The target is a 4'-phosphopantetheinyl transferase superfamily protein from Mycoplasmatota.

Target sequence: MNIGVDLVELNRFSSKNEKFFKRFMHEEEFAKFSQLNSKNQKIVYAASIWGIKEAMFKADNNYAKFAEFYIQRDENDQFWVHPNFDITISHTGRLLVAIVSKKNK

Starting antibody Fv, numbered sequentially along each chain: VH: EVQLQQPGPVLVKPGASVRMSCKASGYTDELDLMNWVKQSHGKSLEWIGIILTDTGTAKYNQKFKGKATLTVDTSSSTAYMELNSLTSEDSAVYYCTREPFVGFGEDREEYWGQGTSVTVSS VL: DVVLTQTPLSLPVNIGDQASISCKSTKSLVREEGLNKLDWYLQKPGQSPQLLIYLASKRASGVPDRFSGSGSGTDFTLKISRVEAEDLGVYYCFQSLHGLTFGSGTKLEIK

This is the structural model for those sequences.
């Protein structure tokens, strides 16, 4: 299957420490996470990374070890990008959904 | 510190199903990857499938789709594999493994159960 | 499907010898960020497999430094600088880029 979807509860990340985030964030992702100014921004960022990576694993089991790879924001900091996946997220105050699709060759 | 407990040998008849457990001890339920591996007598290892313990999402070797079903029960720290429609070709030792997610820059650790021997005999 | 071919299938050695085991893949095992998705395992007689080397060249926790891995792309090598009696068993390479596949195995024997 070329599509992955994941639902994430945002509150899951509200009480976690650095060690927890380092388990699924690539070093570059953690550096950006650490620069965020507000708790809400950090929670949404962490939930986005988690949800996208779980969705990527659902689509392709090559992406099982979350800290080994990274996803980026585009040039305008509006969208999540990866060379092999199309990625979109949406969230409310409690839930985030991540959807990924493996790109065509 | 981490130990994976698998049941002892089982003898089953062709056509039946078997469900085997893999219980973790000495470790809290954290984000883990778990694999199941088959080893027929005198043969190489075959990967069956991988499961992410957080969501129970499982991915299978194409050869084992429809044959094996992987699940987890986080409340008991136990993973399960069910094999259906058993034939003599399913006679093997079945290992479970557990790999905790480790942070960037940390050395990888991997734990294996001692295996469950399954014999399918008419 | 990826096939991993190990050579030799059987490797008799004396204690203290250097040993070298080859693993060749029918497809490249380099992922887009440059990581080689190839691991090495040892299965000692009567025991479960244990991880020795991951990502082609990194030693797993607790693995002695006499074990080293090298190679990239399709050709990989495991070396044991000074074989000890406890190194007996079957060595498997394992790839995780194109599904998950074990190699055919190399039996290390003391002779």
């Amino acid at each position: 299957m070329n599509i992955g979807v994941d639902l994430v509860e945002l509150n899951r990340f509200s009480s976690k420490n650095e060690k927890f985030f380092k388990r699924f964030m690539h070093e570059e992702e953690f550096a950006k996470f650490s620069q965020l100014n507000s708790k809400n921004q950090k929670i949404v960022y962490a939930a986005s990374i988690w949800g996208i990576k779980e969705a990527m694993f659902k689509a392709d089991n090559n992406y099982a070890k979350f800290a080994e790879f990274y996803i980026q924001r585009d040039e305008n900091d509006q969208f999540w990008v990866h060379p092999n996946f199309d990625i979109t997220i949406s969230h409310t105050g409690r839930l985030l959904v991540a959807i990924v699709s493996k790109k065509n060759k | 510190e981490v130990q994976l407990q698998q049941p002892g040998p089982v003898l089953v008849k062709p056509g039946a199903s078997v469900r085997m457990s893999c219980k973790a001890s000495g470790y809290t339920d954290e984000l883990d990857l778990m694999n199941w591996v088959k080893q027929s007598h005198g043969k190489s290892l075959e990967w069956i499938g991988i499961i992410l313990t957080d969501t129970g999402t499982a991915k299978y070797n194409q050869k084992f789709k429809g044959k094996a079903t992987l699940t987890v029960d986080t409340s008991s720290s136990t993973a399960y594999m069910e094999l259906n429609s058993l034939t003599s070709e399913d006679s093997a030792v079945y290992y479970c493994t557990r790999e905790p997610f480790v942070g960037f820059g940390e050395d990888r650790e991997e734990y294996w159960g001692q295996g469950t021997s399954v014999t399918v005999s008419s | 499907d990826v096939v991993l071919t190990q050579t030799p299938l059987s490797l008799p050695v004396n204690i203290g010898d250097q040993a070298s085991i080859s693993c060749k893949s029918t497809k490249s095992l380099v992922r887009e960020e440059g990581l080689n998705k190839l691991d090495w395992y040892l299965q000692k007689p009567g025991q479960s497999p244990q991880l020795l080397i991951y990502l082609a060249s990194k030693r797993a926790s607790g693995v002695p430094d006499r074990f080293s891995g090298s190679g990239s792309g399709t050709d990989f090598t495991l070396k044991i600088s000074r074989v000890e009696a406890e190194d007996l068993g079957v060595y498997y390479c394992f790839q995780s880029l194109h599904g998950l596949t074990f190699g055919s195995g190399t039996k290390l024997e003391i002779k």

All structures and binding effects described here come from computation, and none has been measured.

## Mutant 1

What does light L35->Y do in CDR-L1?

Result: Predicted affinity is essentially unchanged, and the starting design remains the parent. Tyrosine keeps leucine's contact with target E68 and adds a hydrogen bond to target H26. Light R31 meanwhile loses one to target N62, which may offset the gain.

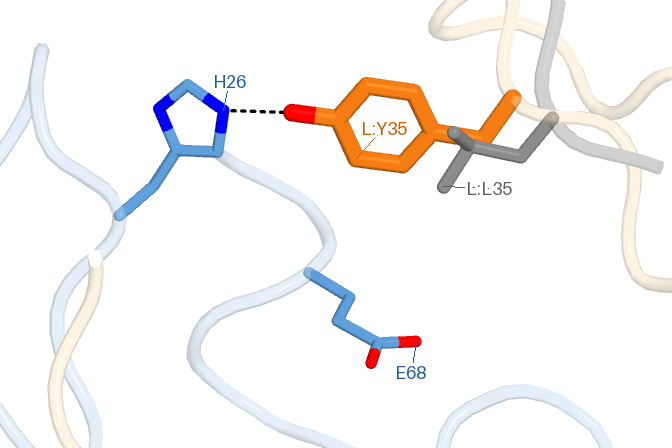
Light L35->Y near target H26 and E68, with the old side chain gray, the new one orange and target residues blue. In every panel, a dashed line is a polar contact in that particular model; the text follows the consensus of the predictions, so the two can differ.

## Mutant 2

How does heavy F104->L fare in CDR-H3?

Result: The predicted effect is neutral, so the parent stays. Phenylalanine lies against target K22, H26, E27 and F30, whereas leucine only grazes target H26 and A67. The contacts do not explain why giving up this patch costs so little.

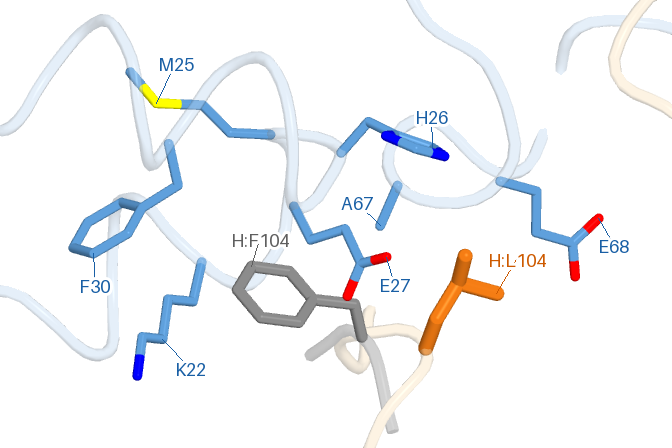
Heavy F104->L with target K22, H26, E27 and F30.

## Mutant 3

Does light L97->I in CDR-L3 make a difference?

Result: Affinity is expected to stay about level, and the mutation is dropped. Isoleucine sits more snugly against target N62 than leucine does, but light R31 loses a hydrogen bond to that same residue, perhaps an even trade.

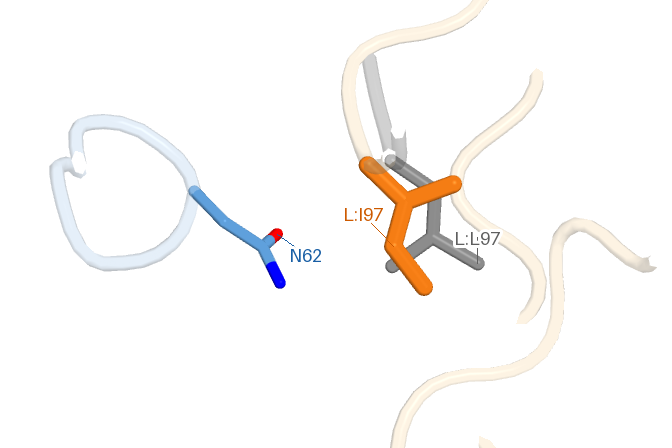
Light L97->I beside target N62.

## Mutant 4

What happens when heavy G103->Q adds a side chain to CDR-H3?

Result: The mutation is expected to enhance affinity, and this mutant becomes the parent. Glycine hardly reaches target K22 and R23, while glutamine rests against target K19 and K22. Heavy L31 also gains contact with target R23. A long, uncharged polar side chain probably suits this basic helix because it covers surface without adding repulsion.

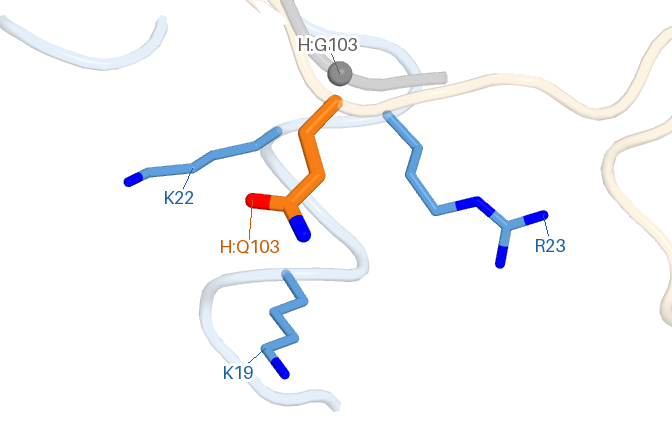
Heavy G103->Q with target K19, K22 and R23.

## Mutant 5

What comes of heavy L52->F in CDR-H2?

Result: Predicted affinity holds roughly steady, and the parent is kept. Leucine contacts target E54 and F57, and the larger ring extends this to target W50 and F66. This aromatic patch apparently has room for phenylalanine, but more contact does not automatically bring a benefit.

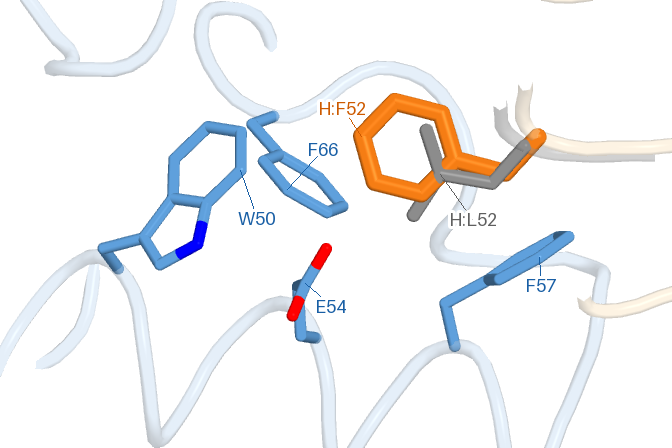
Heavy L52->F among target W50, E54, F57 and F66.

## Mutant 6

How does the complex respond to light S96->G in CDR-L3?

Result: The mutation is predicted to destabilize the complex severely and is discarded. Both residues merely skim target N62. Elsewhere, light E33 gains target F69 and Y70, while heavy L31 loses target R23. Direct contacts offer little explanation, though glycine's flexibility may unsettle the loop.

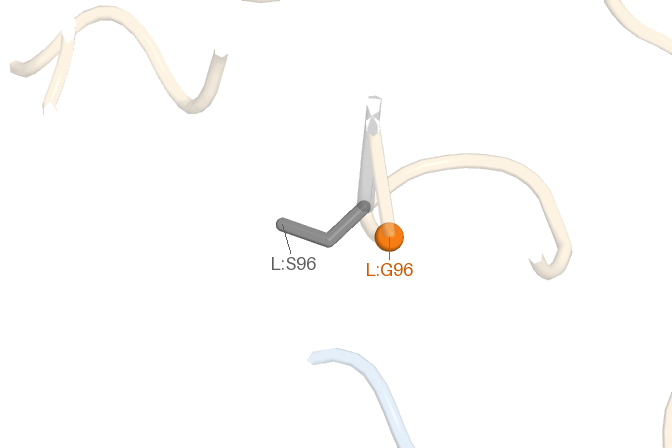
Light S96->G, with no target residue close enough to be drawn.

## Mutant 7

What does heavy F104->V do in the parent carrying heavy Q103?

Result: Predicted affinity decreases sharply, so the parent stays. Phenylalanine makes a backbone-to-backbone hydrogen bond with target K22 and covers target K22, H26, E27 and F30. Valine meets only target E68, and heavy Q103 trades target K19 for E27. Since leucine gave up the patch harmlessly in the starting design, a wider shift in the pose may be responsible.

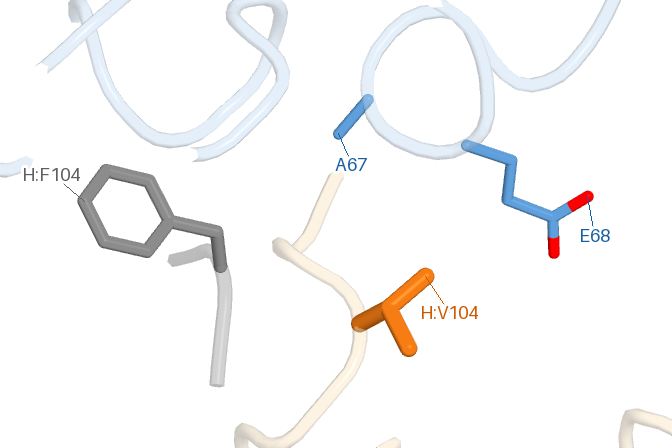
Heavy F104->V near target A67 and E68, with the old binder overlaid on the new pose.

## Mutant 8

What follows from heavy L33->V in CDR-H1?

Result: The predicted effect is negative, and leucine is retained. It rests on target A64, which the shorter valine scarcely reaches. Heavy L52 and T55 also lose contact with target E54, including a hydrogen bond from T55. Leucine's length probably helps seat the neighboring CDR-H2.

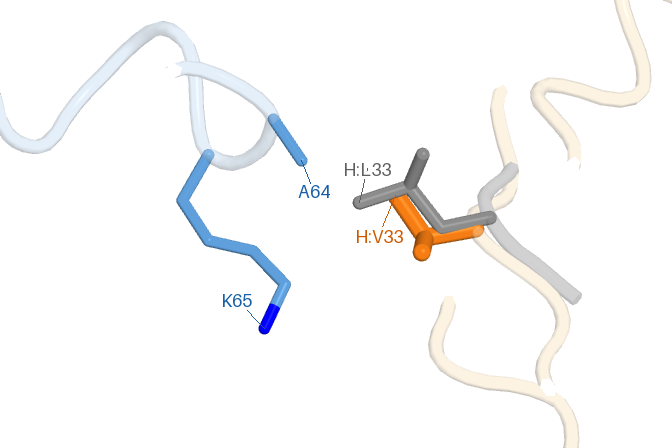
Heavy L33->V with target A64 and K65.

## Mutant 9

What is the effect of reversing a CDR-L1 charge with light R31->D?

Result: This is expected to reduce affinity greatly, and the parent stands. Arginine hydrogen-bonds to the backbone and side chain of target N62 and lies along target Y63 and F69. Aspartate keeps none of this and only brushes target E68, another acid. Heavy D29 and F101 also lose polar bonds to target R23. The site seems to want a long, positive hydrogen-bond donor.

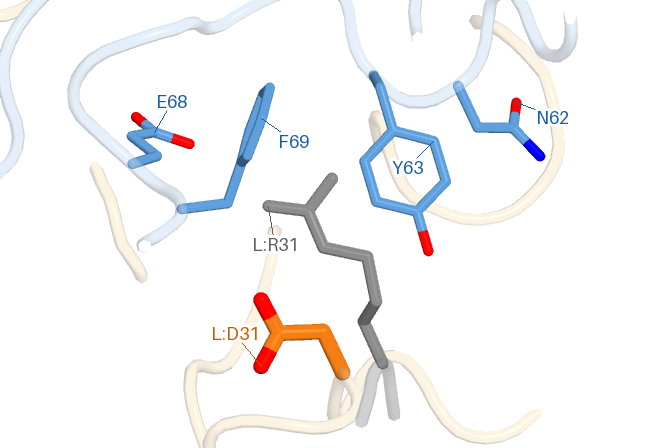
Light R31->D with target N62, Y63, E68 and F69.

## Mutant 10

How does a larger ring, heavy F104->W, fare?

Result: The predicted effect is strongly negative, so phenylalanine stays. Tryptophan covers the same target K22, H26, E27 and F30 but lacks the backbone hydrogen bond to K22. Target E68 loses a salt bridge with heavy R108 and gains one with light R31. The extra bulk may displace the loop's backbone.

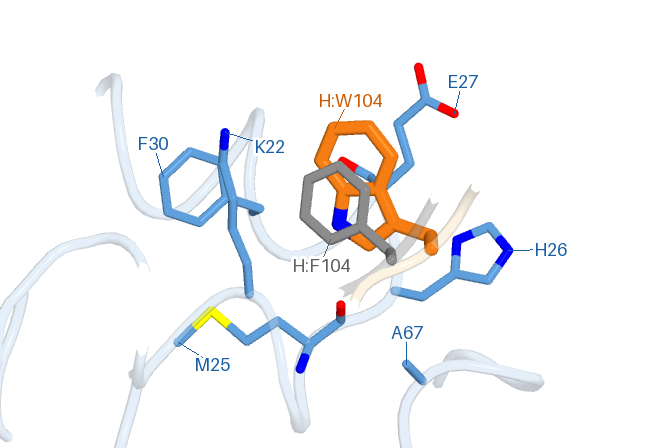
Heavy F104->W with target K22, H26, E27 and F30.

## Mutant 11

What happens when light L97->K puts a charge in CDR-L3?

Result: Predicted affinity increases, making this mutant the new parent. Lysine, like leucine, has only glancing contact with target N62, so local contacts do not explain the gain. Heavy T57 acquires a hydrogen bond to target E54, suggesting an indirect effect on how the antibody sits.

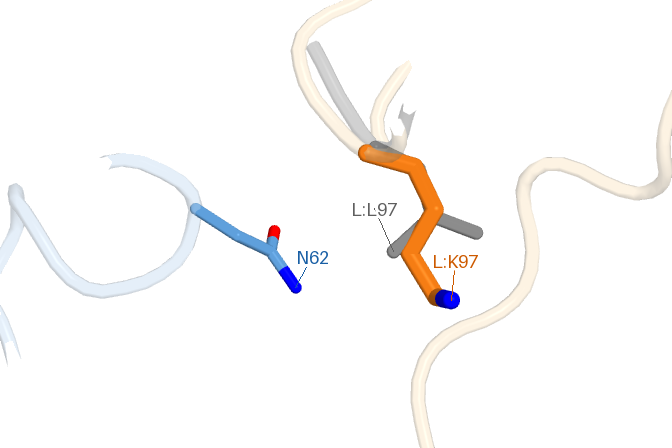
Light L97->K beside target N62.

## Mutant 12

Does moving a branch point, with heavy L52->I, matter?

Result: The mutation is predicted to destabilize the complex and is not kept. Leucine touches target E54 in this parent, whereas isoleucine touches target F57 and F66. Target W50 exchanges heavy D54 for heavy T55, and heavy R108 loses its salt bridge to target E68. Because phenylalanine was tolerated, branching next to the backbone is a likelier problem than size.

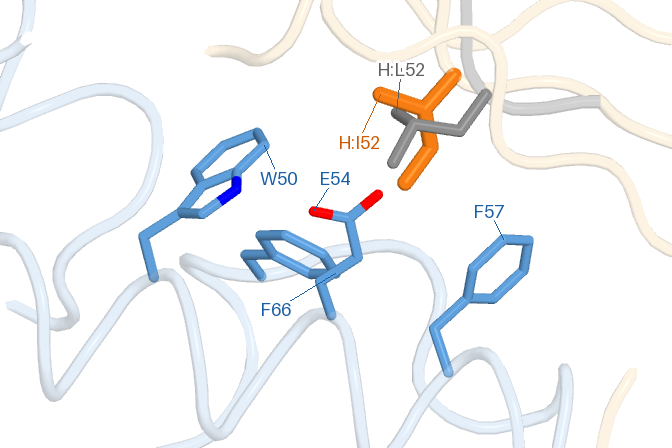
Heavy L52->I among target W50, E54, F57 and F66.

## Mutant 13

What does heavy F104->V do with light K97 in place?

Result: Predicted affinity again decreases steeply, and the parent is unchanged. Valine contacts target E68 in place of phenylalanine's patch and its backbone bond to target K22. The recently gained hydrogen bond between heavy T57 and target E54 also disappears, so the disturbance seems to spread beyond CDR-H3.

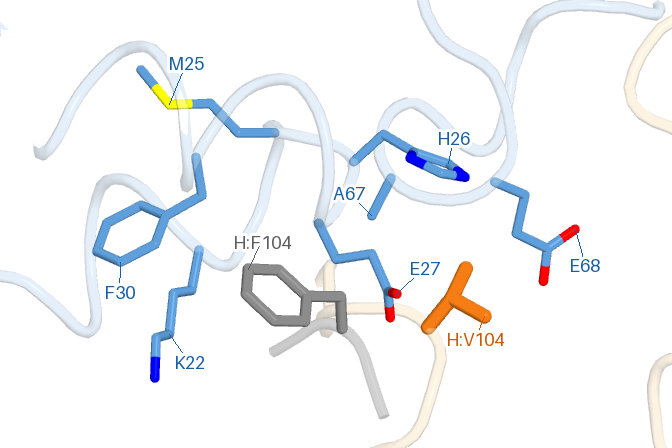
Heavy F104->V with target K22, H26, E27, F30 and E68.

## Mutant 14

How does heavy F101->W in CDR-H3 turn out?

Result: It is expected to reduce affinity, so the parent stays. Both rings contact target R23 and F66, and tryptophan adds target F24 and W50. However, the backbone hydrogen bond to R23 disappears, and heavy L52 loses target E54. These losses may outweigh both the added surface and a new salt bridge from heavy E30 to target K16.

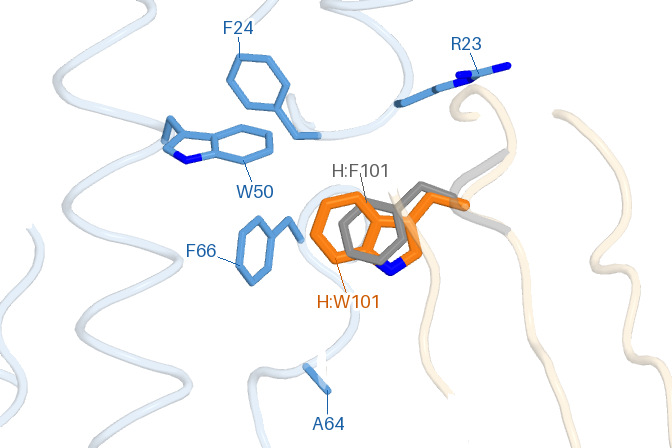
Heavy F101->W with target R23, F24, W50 and F66.

## Mutant 15

What does heavy D54->Y do in CDR-H2?

Result: The mutation is predicted to stabilize the complex and is carried into the new parent. Aspartate forms a salt bridge with target R12 and touches target W50, but sits near the like-charged target E54. Tyrosine lies against target R12, F20 and W50. Heavy L52 and T55 gain target F66 and W50 respectively, although heavy R108 loses its salt bridge to target E68. A neutral ring probably helps by removing repulsion and filling an aromatic site.

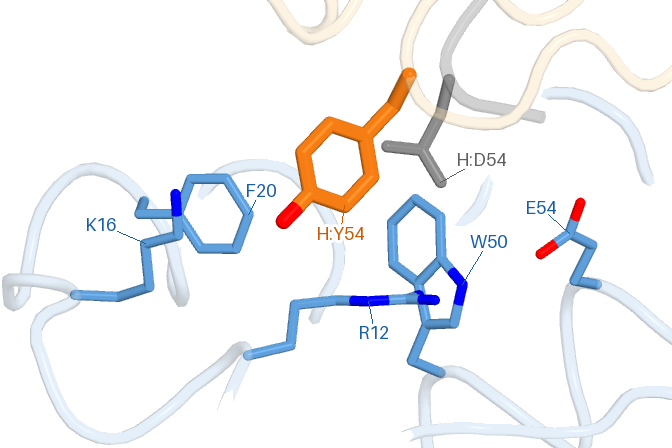
Heavy D54->Y with target R12, F20, W50 and E54.

## Mutant 16

How does heavy F104->V behave alongside heavy Y54?

Result: This time the predicted effect is neutral, and phenylalanine remains in the parent. Valine again swaps the patch and backbone bond for target E68, but heavy Q103 now hydrogen-bonds to the backbone of target M25. That bond or the presence of heavy Y54 may compensate. A mutation's cost can depend on its parent.

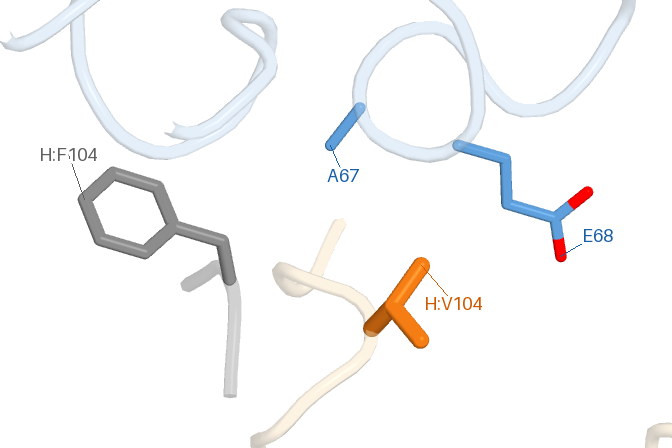
Heavy F104->V near target A67 and E68, with the old binder overlaid on the new pose.

## Mutant 17

What happens with a positive charge in CDR-H2, heavy Y54->R?

Result: Predicted affinity decreases greatly, and tyrosine is kept. Arginine forms salt bridges with target D6 and E54, but comes close to the positive target R12 and gives up tyrosine's contacts with target F20 and W50. Heavy T55 loses W50 too. Either charge at this position meets a like-charged neighbor, which may be why the neutral ring does best.

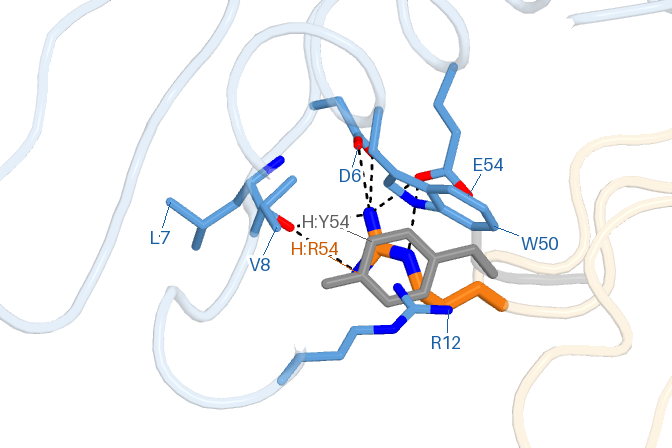
Heavy Y54->R with target D6, R12, W50 and E54, the old binder overlaid on the new pose.

## What the predictions favor

The best design is mutant 15, which combines heavy G103->Q, light L97->K and heavy D54->Y. Its modelled interface is confident, and its predicted affinity is far higher than that of the starting design.

Final sequences: VH: EVQLQQPGPVLVKPGASVRMSCKASGYTDELDLMNWVKQSHGKSLEWIGIILTYTGTAKYNQKFKGKATLTVDTSSSTAYMELNSLTSEDSAVYYCTREPFVQFGEDREEYWGQGTSVTVSS VL: DVVLTQTPLSLPVNIGDQASISCKSTKSLVREEGLNKLDWYLQKPGQSPQLLIYLASKRASGVPDRFSGSGSGTDFTLKISRVEAEDLGVYYCFQSKHGLTFGSGTKLEIK

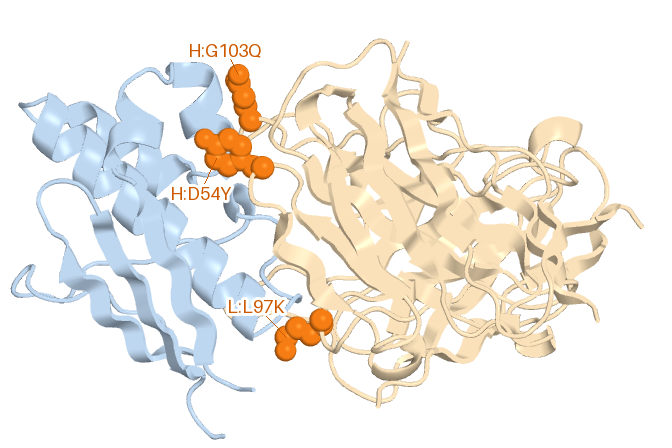
The whole final complex, with the target pale blue, the binder pale orange and side chains that differ from the start as orange spheres.

The predictions favor a neutral aromatic at heavy 54, facing target R12, F20 and W50, supported by leucine or phenylalanine at heavy 52 and leucine at heavy 33. Along the target's K22 and R23 helix, they favor glutamine at heavy 103 between phenylalanines at heavy 101 and 104, although the need for F104 varies with the parent. On the light chain, they favor R31 reaching target N62, Y63, E68 and F69, with S96 and K97 probably acting indirectly.

They disfavor charge at heavy 54, aspartate at light 31, glycine at light 96, tryptophan at heavy 101 or 104, valine at heavy 33 and isoleucine at heavy 52. Valine at heavy 104 is neutral at best. In these models, extra contacts and salt bridges are no guarantee of a gain when they come at the expense of the existing fit.